Client: What is the target, and where does the binder sit?

Consultant: It is an ACT domain-containing protein from Nocardioides, possibly just one domain. The site spans a helix, the neighbouring strand and nearby loop residues.

Client: My binder is a nanobody, numbered sequentially along the chain, as is the target.

Target: MTDQLPETLLITLSGKDRPGVTSTIFATLSRAGVEVVDIEQIVLRGRLILGVLVTAPRDWKKLSAAVVETAQALDMTVDVERGVGDNRSRAVAAPT

Starting nanobody: QVQLQESGGGLVQAGGSLRLSCAASERISGFPFMGWFRQGPGKEREFAAAISRSGGSTYYADSVKGRFTISRDNDKNTVYLQMNSLKPDDTAVYYCAATIISSPRLIYNAEFIFYWGQGTQVTVSS

The two are predicted to dock like this:
């Protein structure tokens, strides 16, 4: 347990872009006491695609349920995937 | 959930100094970074400075580096921006910001900052 890399959750949202979607998701994450490790956002023809990588809390299933509930209230498609590590480890390439 | 209140803005002559304060309604140690953004007339809100939870890392926009110093006082639950050698181009509304983002590369983007103060006006006359 203590020898593993830190666990993370990858939250993927998609749906109609509208004011307040990202901030509403962040409020849910803040209440759970997690930190956002990475985020990527794309808006295409009014559709939002949002990826958020967060630290996994001990009770990550409770956070996952809260995120899904938040996304459903916003009429967004959501996926939450548990894993380890962050995006920066894989993104570090030879140049610069 | 968190309330941020700036103070210390005002009118100052070029070359002068001001110190901004940001008081938080919740413990600032709960945020990986806190900082300041600013918005000049007709411009988008832009990053000015940030400080890590521990106070060990500080970040500055190139336009303010060497002139502005960000600091924190956990006992007073307050973050400060000391602004020296002020220029007319520093005229802006200054916003306190708090984030749950822990990656330094992301703290520069206002789109990912969701806890804002109401802003305090700083006007630098020539």
């Amino acid at each position: 347990m203590t020898d593993q890399l830190p666990e993370t959750l990858l939250i993927t949202l998609s749906g109609k872009d509208r004011p307040g979607v990202t901030s509403t998701i962040f409020a849910t994450l803040s209440r759970a006491g997690v930190e956002v490790v990475d985020i990527e956002q794309i808006v295409l023809r009014g559709r939002l695609i949002l990826g958020v990588l967060v630290t996994a809390p001990r009770d990550w299933k409770k956070l996952s349920a809260a995120v899904v509930e938040t996304a459903q209230a916003l009429d967004m498609t959501v996926d939450v995937e548990r894993g380890v590590g962050d995006n920066r480890s894989r993104a570090v390439a030879a140049p610069t | 959930q968190v309330q941020l209140q700036e103070s210390g803005g005002g009118l100052v002559q070029a070359g002068g100094s001001l110190r901004l304060s940001c008081a938080a309604s919740e413990r600032i140690s709960g945020f990986p970074f806190m900082g300041w953004f600013r918005q000049g007339p007709g411009k988008e809100r832009e990053f000015a400075a940030a400080i890590s939870r521990s106070g060990g890392s500080t970040y500055y926009a190139d336009s303010v580096k060497g002139r502005f110093t960000i600091s924190r006082d956990n006992d007073k639950n307050t973050v400060y921006l000391q602004m020296n050698s002020l220029k007319p181009d520093d005229t802006a509304v200054y916003y306190c910001a708090a984030t749950i983002i822990s990656s330094p590369r992301l703290i520069y983007n206002a789109e990912f900052i969701f806890y804002w103060g109401q802003g305090t006006q700083v006007t630098v006359s020539s």

Consultant: All structures and binding effects here are computed rather than measured. Each design is compared with the baseline, the best so far.

Client: Binder I100, in CDR3, packs against target L29, S30 and V36. Verdict on I to M at position 100?

Consultant: Predicted neutral, so the baseline stays. Methionine keeps the backbone hydrogen bond to V36 but loses the packing, and the pose shifts. Binder F114 trades target T22 and S23 for V36, perhaps compensating.

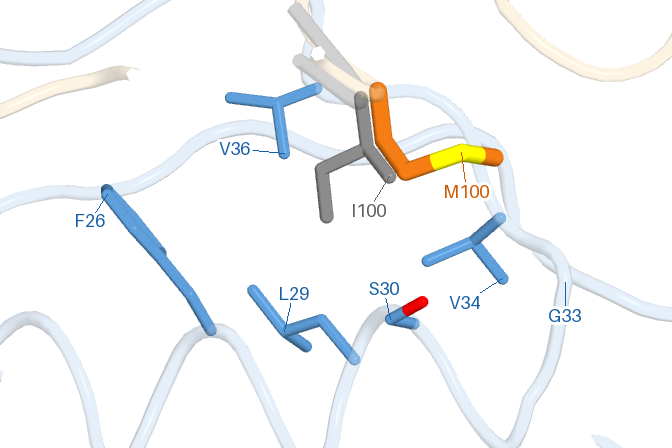
I to M at position 100 near target L29, S30 and V36, with old side chains gray, new ones orange and target residues blue. Dashes in these pictures mark polar contacts in a single prediction; the text follows the consensus of the predictions, so the two can differ.

Client: Binder I101 touches target F26 and V36; binder G56 and Y108 have no steady contact. With G to D at position 56, I to V at 101 and Y to R at 108, is the complex more or less stable?

Consultant: About equally stable in the prediction, so none is kept. The shorter valine reaches only V36, and binder F114 loses T22 and S23. The other two still make no steady contact.

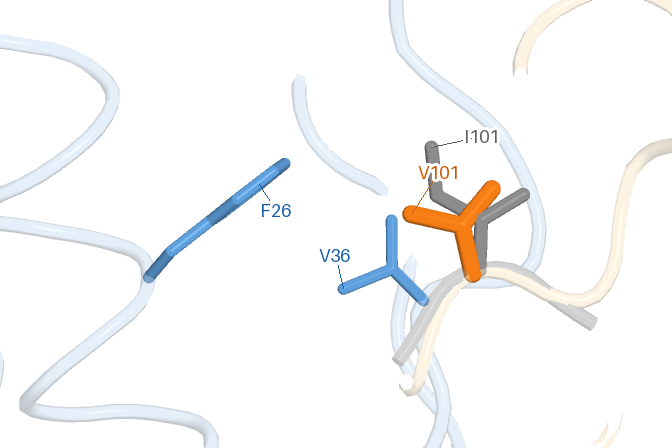
I to V at position 101, with target F26 and V36.

Client: Binder R53, in CDR2, forms a salt bridge with target E35. Is R to N at position 53 likely to be harmful?

Consultant: Yes, it is predicted to be. No reliable pose emerges, probably because short, uncharged asparagine cannot replace the salt bridge.

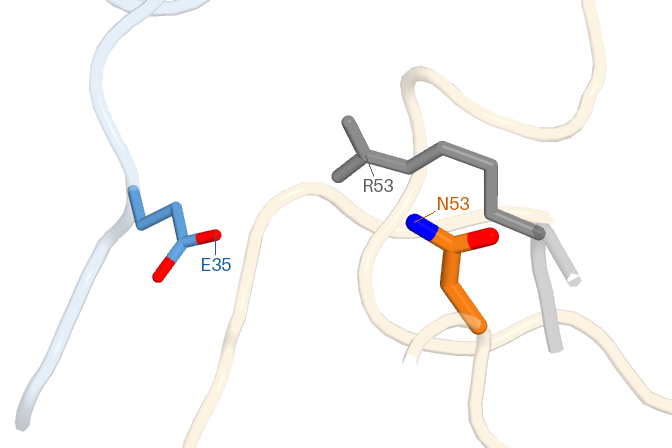
R to N at position 53, with target E35.

Client: Binder F112, in CDR3, rests on target I39. After F to A at position 112, does binding go down?

Consultant: Yes, predicted binding drops sharply, and the pose is uncertain. Alanine is probably too small to cover I39.

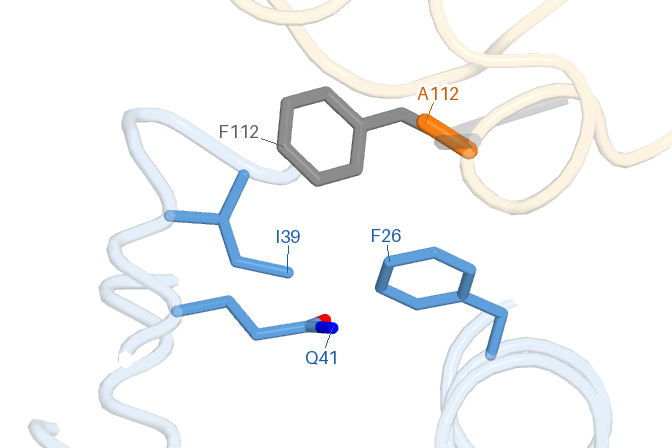
F to A at position 112, with target F26, I39 and Q41.

Client: True or false: F to L at position 112, at that same I39 contact, costs binding.

Consultant: False; predicted binding rises greatly, and this becomes the baseline. Leucine also packs against I39, so the contacts don't explain the gain. Its branched shape may fit better than a flat ring.

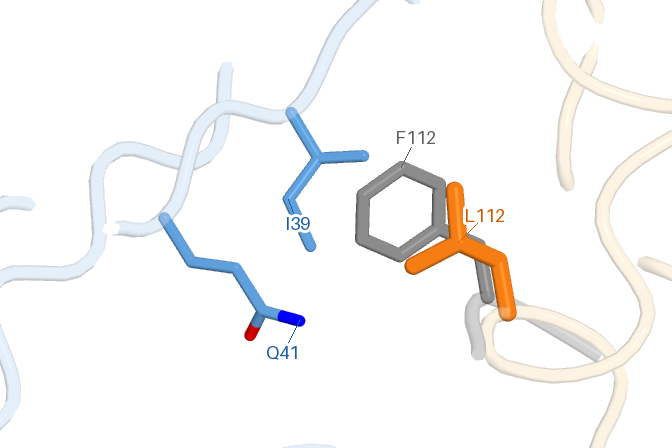
F to L at position 112, with target I39 and Q41.

Client: Binder Y115 hydrogen-bonds to target S30; binder G30 and G56 have no steady contact. Do G to S at position 30, G to D at 56 and Y to W at 115 improve binding?

Consultant: Yes, in the prediction, and all three join the baseline. Tryptophan packs against target F26 and S30, while the other two still lack steady contacts. The larger ring may help, but no design isolates it.

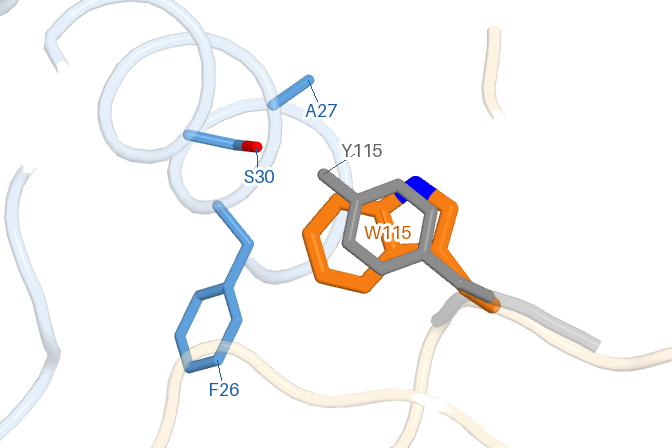
Y to W at position 115, with target F26, A27 and S30.

Client: Binder S102 touches target E35 and hydrogen-bonds to the V36 backbone, R105 pairs with target D38 and E40, and W115 covers F26 and S30. Verdict on S to F at position 102, R to I at 105 and W to V at 115?

Consultant: Predicted to be strongly detrimental, with no dependable pose. A hydroxyl, a positive charge and a large ring vanish together, so the blame cannot be assigned.

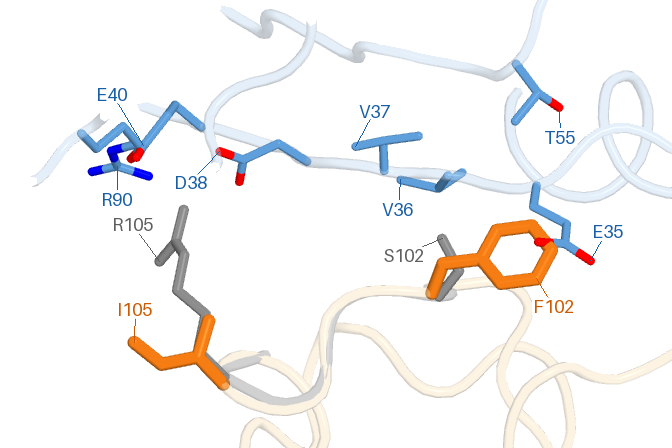
S to F at position 102 and R to I at 105, overlaid on the baseline pose, with target E35, V36, D38 and E40.

Client: Binder P32, in CDR1, touches target E35, F114 packs against T22, S23 and F26, and W115 against F26 and S30. With P to E at position 32, F to Y at 114 and W to F at 115, is the complex more or less stable?

Consultant: Much less stable in the prediction, and the placement is unclear. Glutamate may repel E35, though either ring change could also matter.

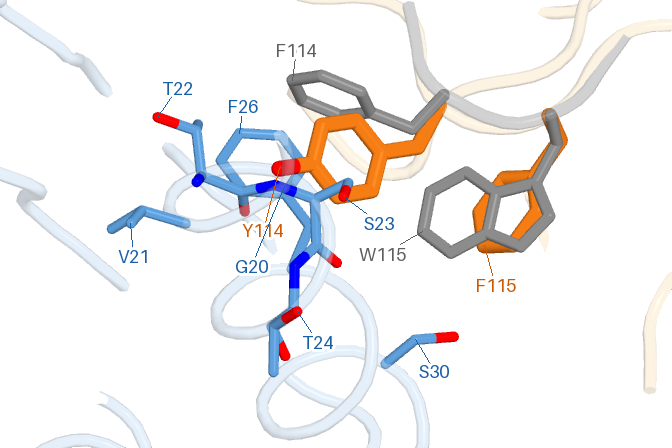
F to Y at position 114 and W to F at 115, overlaid on the baseline pose, with target T22, S23, F26 and S30.

Client: Binder I101 contacts target F26 and V36. Is I to L at position 101 likely to be harmful?

Consultant: Yes, predicted binding weakens. Leucine keeps both contacts, and binder S103 gains a hydrogen bond to the target V37 backbone, so contacts don't explain it. The beta branching shared by isoleucine and valine may suit this strand-like stretch.

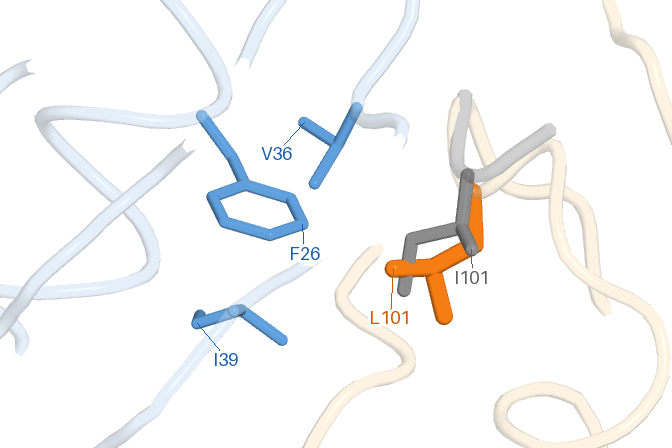
I to L at position 101, with target F26, V36 and I39.

Client: Binder L112 sits against target I39. After L to E at position 112, does binding fall?

Consultant: Yes, steeply in the prediction, leaving no trustworthy pose. Placing a charge against hydrophobic I39 is probably costly.

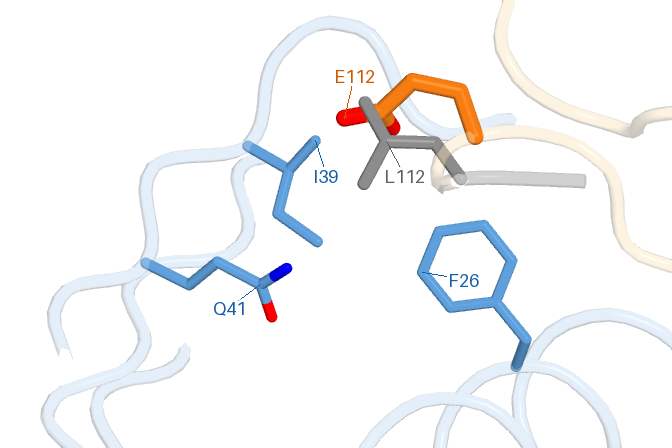
L to E at position 112, overlaid on the baseline pose, with target F26, I39 and Q41.

Client: Binder S102 lies against target E35 and V36. True or false: S to F at position 102 alone costs binding.

Consultant: True, much predicted binding is lost, and the pose is unresolved. The ring cannot make serine's side-chain hydrogen bond and may crowd the strand. This mutation could suffice to explain the earlier triple containing it.

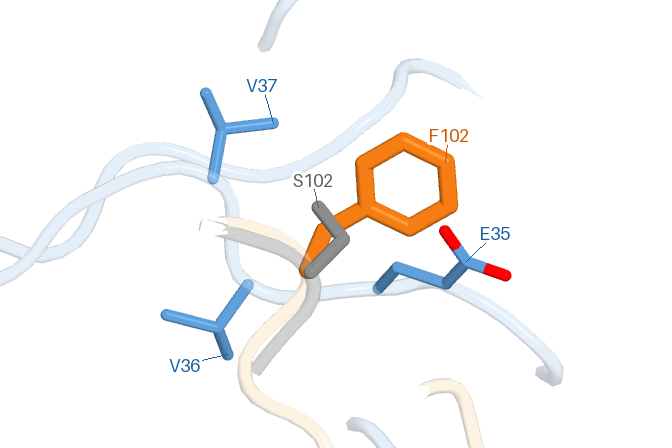
S to F at position 102, overlaid on the baseline pose, with target E35, V36 and V37.

Client: Binder R53 pairs with target E35, L112 touches I39, and F114 meets the helix. Do R to D at position 53, L to G at 112 and F to W at 114 improve binding?

Consultant: No, predicted binding is far worse, without a credible pose. Aspartate may repel E35 and glycine cannot cover I39, but the three effects are inseparable.

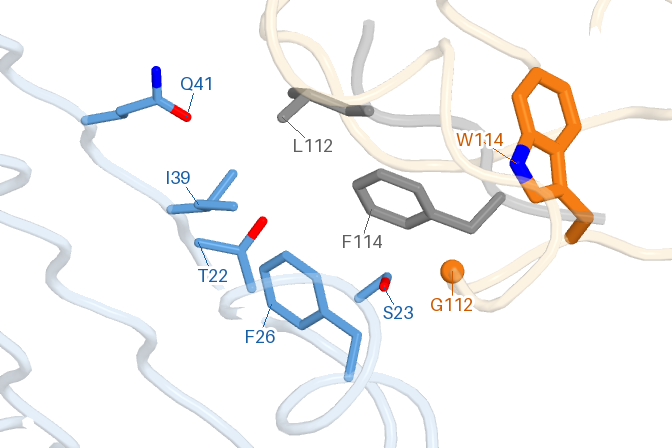
L to G at position 112 and F to W at 114, with target T22, S23, F26 and I39.

Client: Binder P32 packs against target E35. Verdict on P to H at position 32?

Consultant: Strongly detrimental by prediction, with no clear placement. Proline's compact, rigid ring may shape CDR1 in a way histidine cannot.

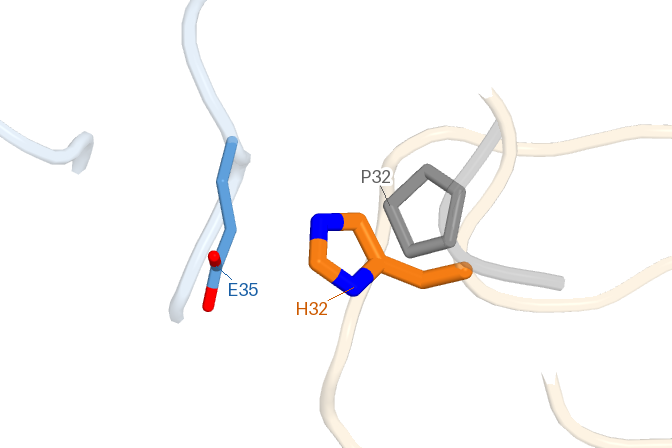
P to H at position 32, with target E35.

Client: Binder I101 touches target F26 and V36, S102 meets E35 and V36, and F114 covers T22, S23 and F26. With I to V at position 101, S to A at 102 and F to N at 114, is the complex more or less stable?

Consultant: Far less stable, as modelled. Valine keeps only F26, alanine keeps only the backbone bond to V36, and asparagine just grazes F26 and S30. Binder I100 and W115 also lose F26. Reduced helix packing is a plausible cause, though not isolated.

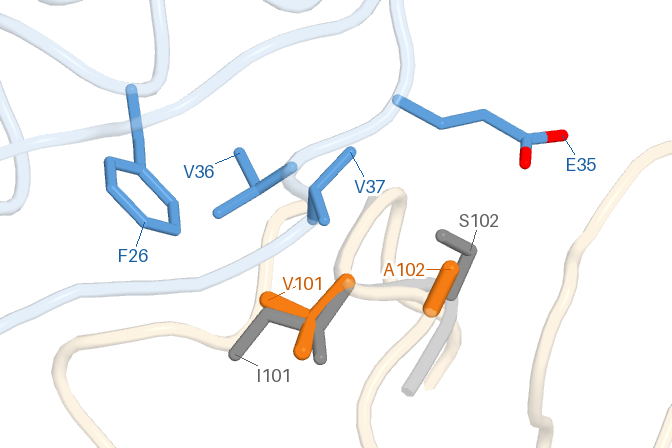
I to V at position 101 and S to A at 102, with target F26, E35 and V36.

Client: Is F to S at position 114 alone, at that T22, S23 and F26 contact, likely to be harmful?

Consultant: Yes, the predicted loss is large. Serine only brushes target S30, and binder I100 and W115 again lose F26. New contacts with target I39 and F26 elsewhere don't compensate, suggesting the ring anchors a hydrophobic cluster.

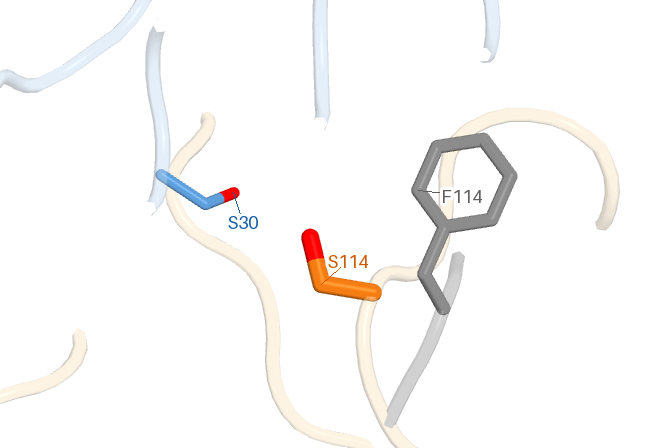
F to S at position 114, with target S30 and the old binder overlaid on the new pose.

Client: Binder S102 hydrogen-bonds to the target V36 backbone through both side chain and backbone. After S to Q at position 102, does binding go down?

Consultant: Yes, it is predicted to decline. Glutamine keeps the backbone pairing, hydrogen-bonds to E35 and packs against E35, V36 and V37. But the pose shifts and serine's side-chain bond is gone, so the extra length probably fits poorly.

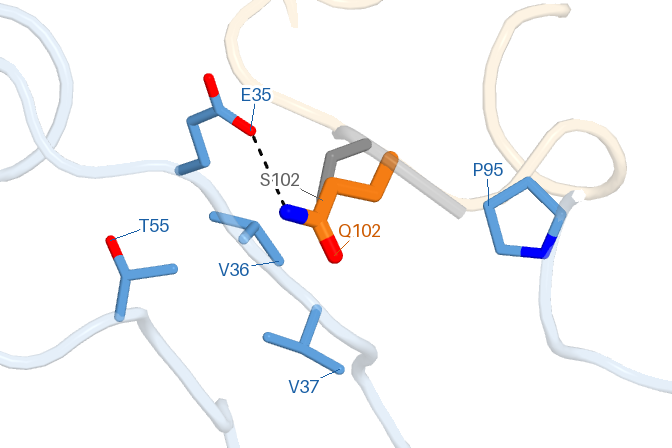
S to Q at position 102, with target E35, V36 and V37.

Client: True or false: S to D at position 102, replacing the same E35 and V36 contacts, costs binding.

Consultant: True; predicted binding falls heavily, and no convincing pose remains. Aspartate lacks serine's hydrogen-bond donor and may repel E35.

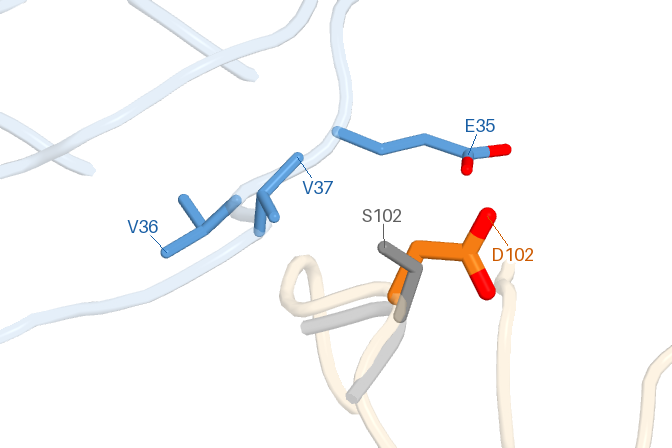
S to D at position 102, overlaid on the baseline pose, with target E35, V36 and V37.

Client: Binder I100 now touches target F26, L29, S30 and V36, I101 touches F26 and V36, and L106 touches D38. Do I to M at position 100, I to V at 101 and L to Y at 106 improve binding?

Consultant: No, predicted binding is much worse and the pose doubtful. The first two were tolerated in separate, earlier designs, so tyrosine, the combination or the changed baseline could be responsible.

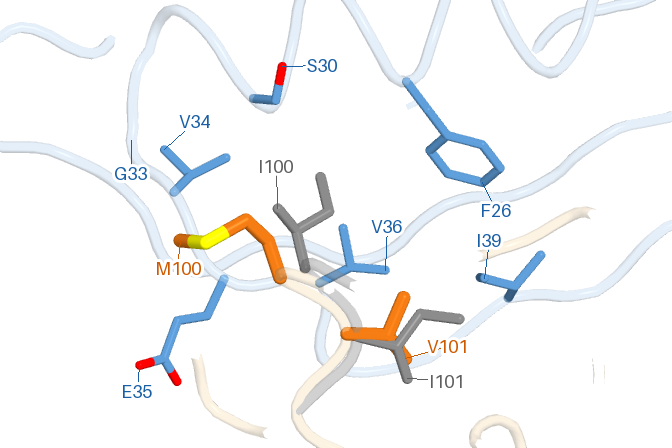
I to M at position 100 and I to V at 101, with target F26, S30 and V36.

Client: Which design comes out best?

Consultant: The one with G to S at position 30, G to D at 56, F to L at 112 and Y to W at 115. Its predicted binding far exceeds the start's, with moderate confidence in the interface.

Final nanobody: QVQLQESGGGLVQAGGSLRLSCAASERISSFPFMGWFRQGPGKEREFAAAISRSGDSTYYADSVKGRFTISRDNDKNTVYLQMNSLKPDDTAVYYCAATIISSPRLIYNAELIFWWGQGTQVTVSS

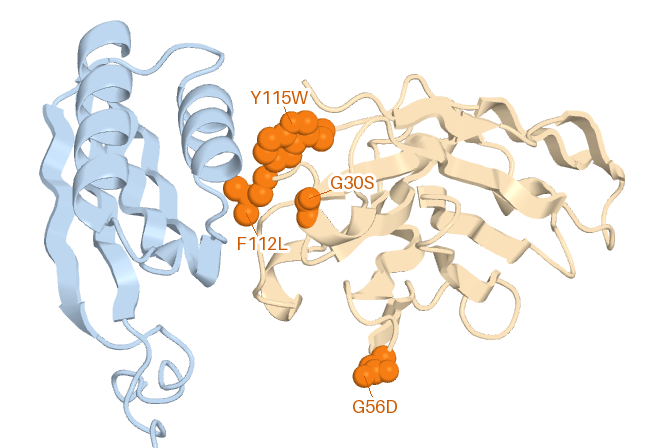
The final complex, with the target pale blue, the binder pale orange and mutated side chains as orange spheres.

Client: What does this target want from a binder?

Consultant: The predictions favor hydrophobic cover around target F26, from binder I100, I101, F114 and probably W115, plus leucine at 112 against target I39. Along the strand, they favor backbone pairing with V36 from binder positions 100 and 102, with a small serine at 102. Target E35 suits binder R53 and P32, while binder R105 pairs with D38 and E40, though its contribution is never isolated.

They disfavor larger or acidic residues at 102, tiny or acidic ones at 112, small polar ones at 114, leucine at 101, histidine at 32 and losing the positive charge at 53.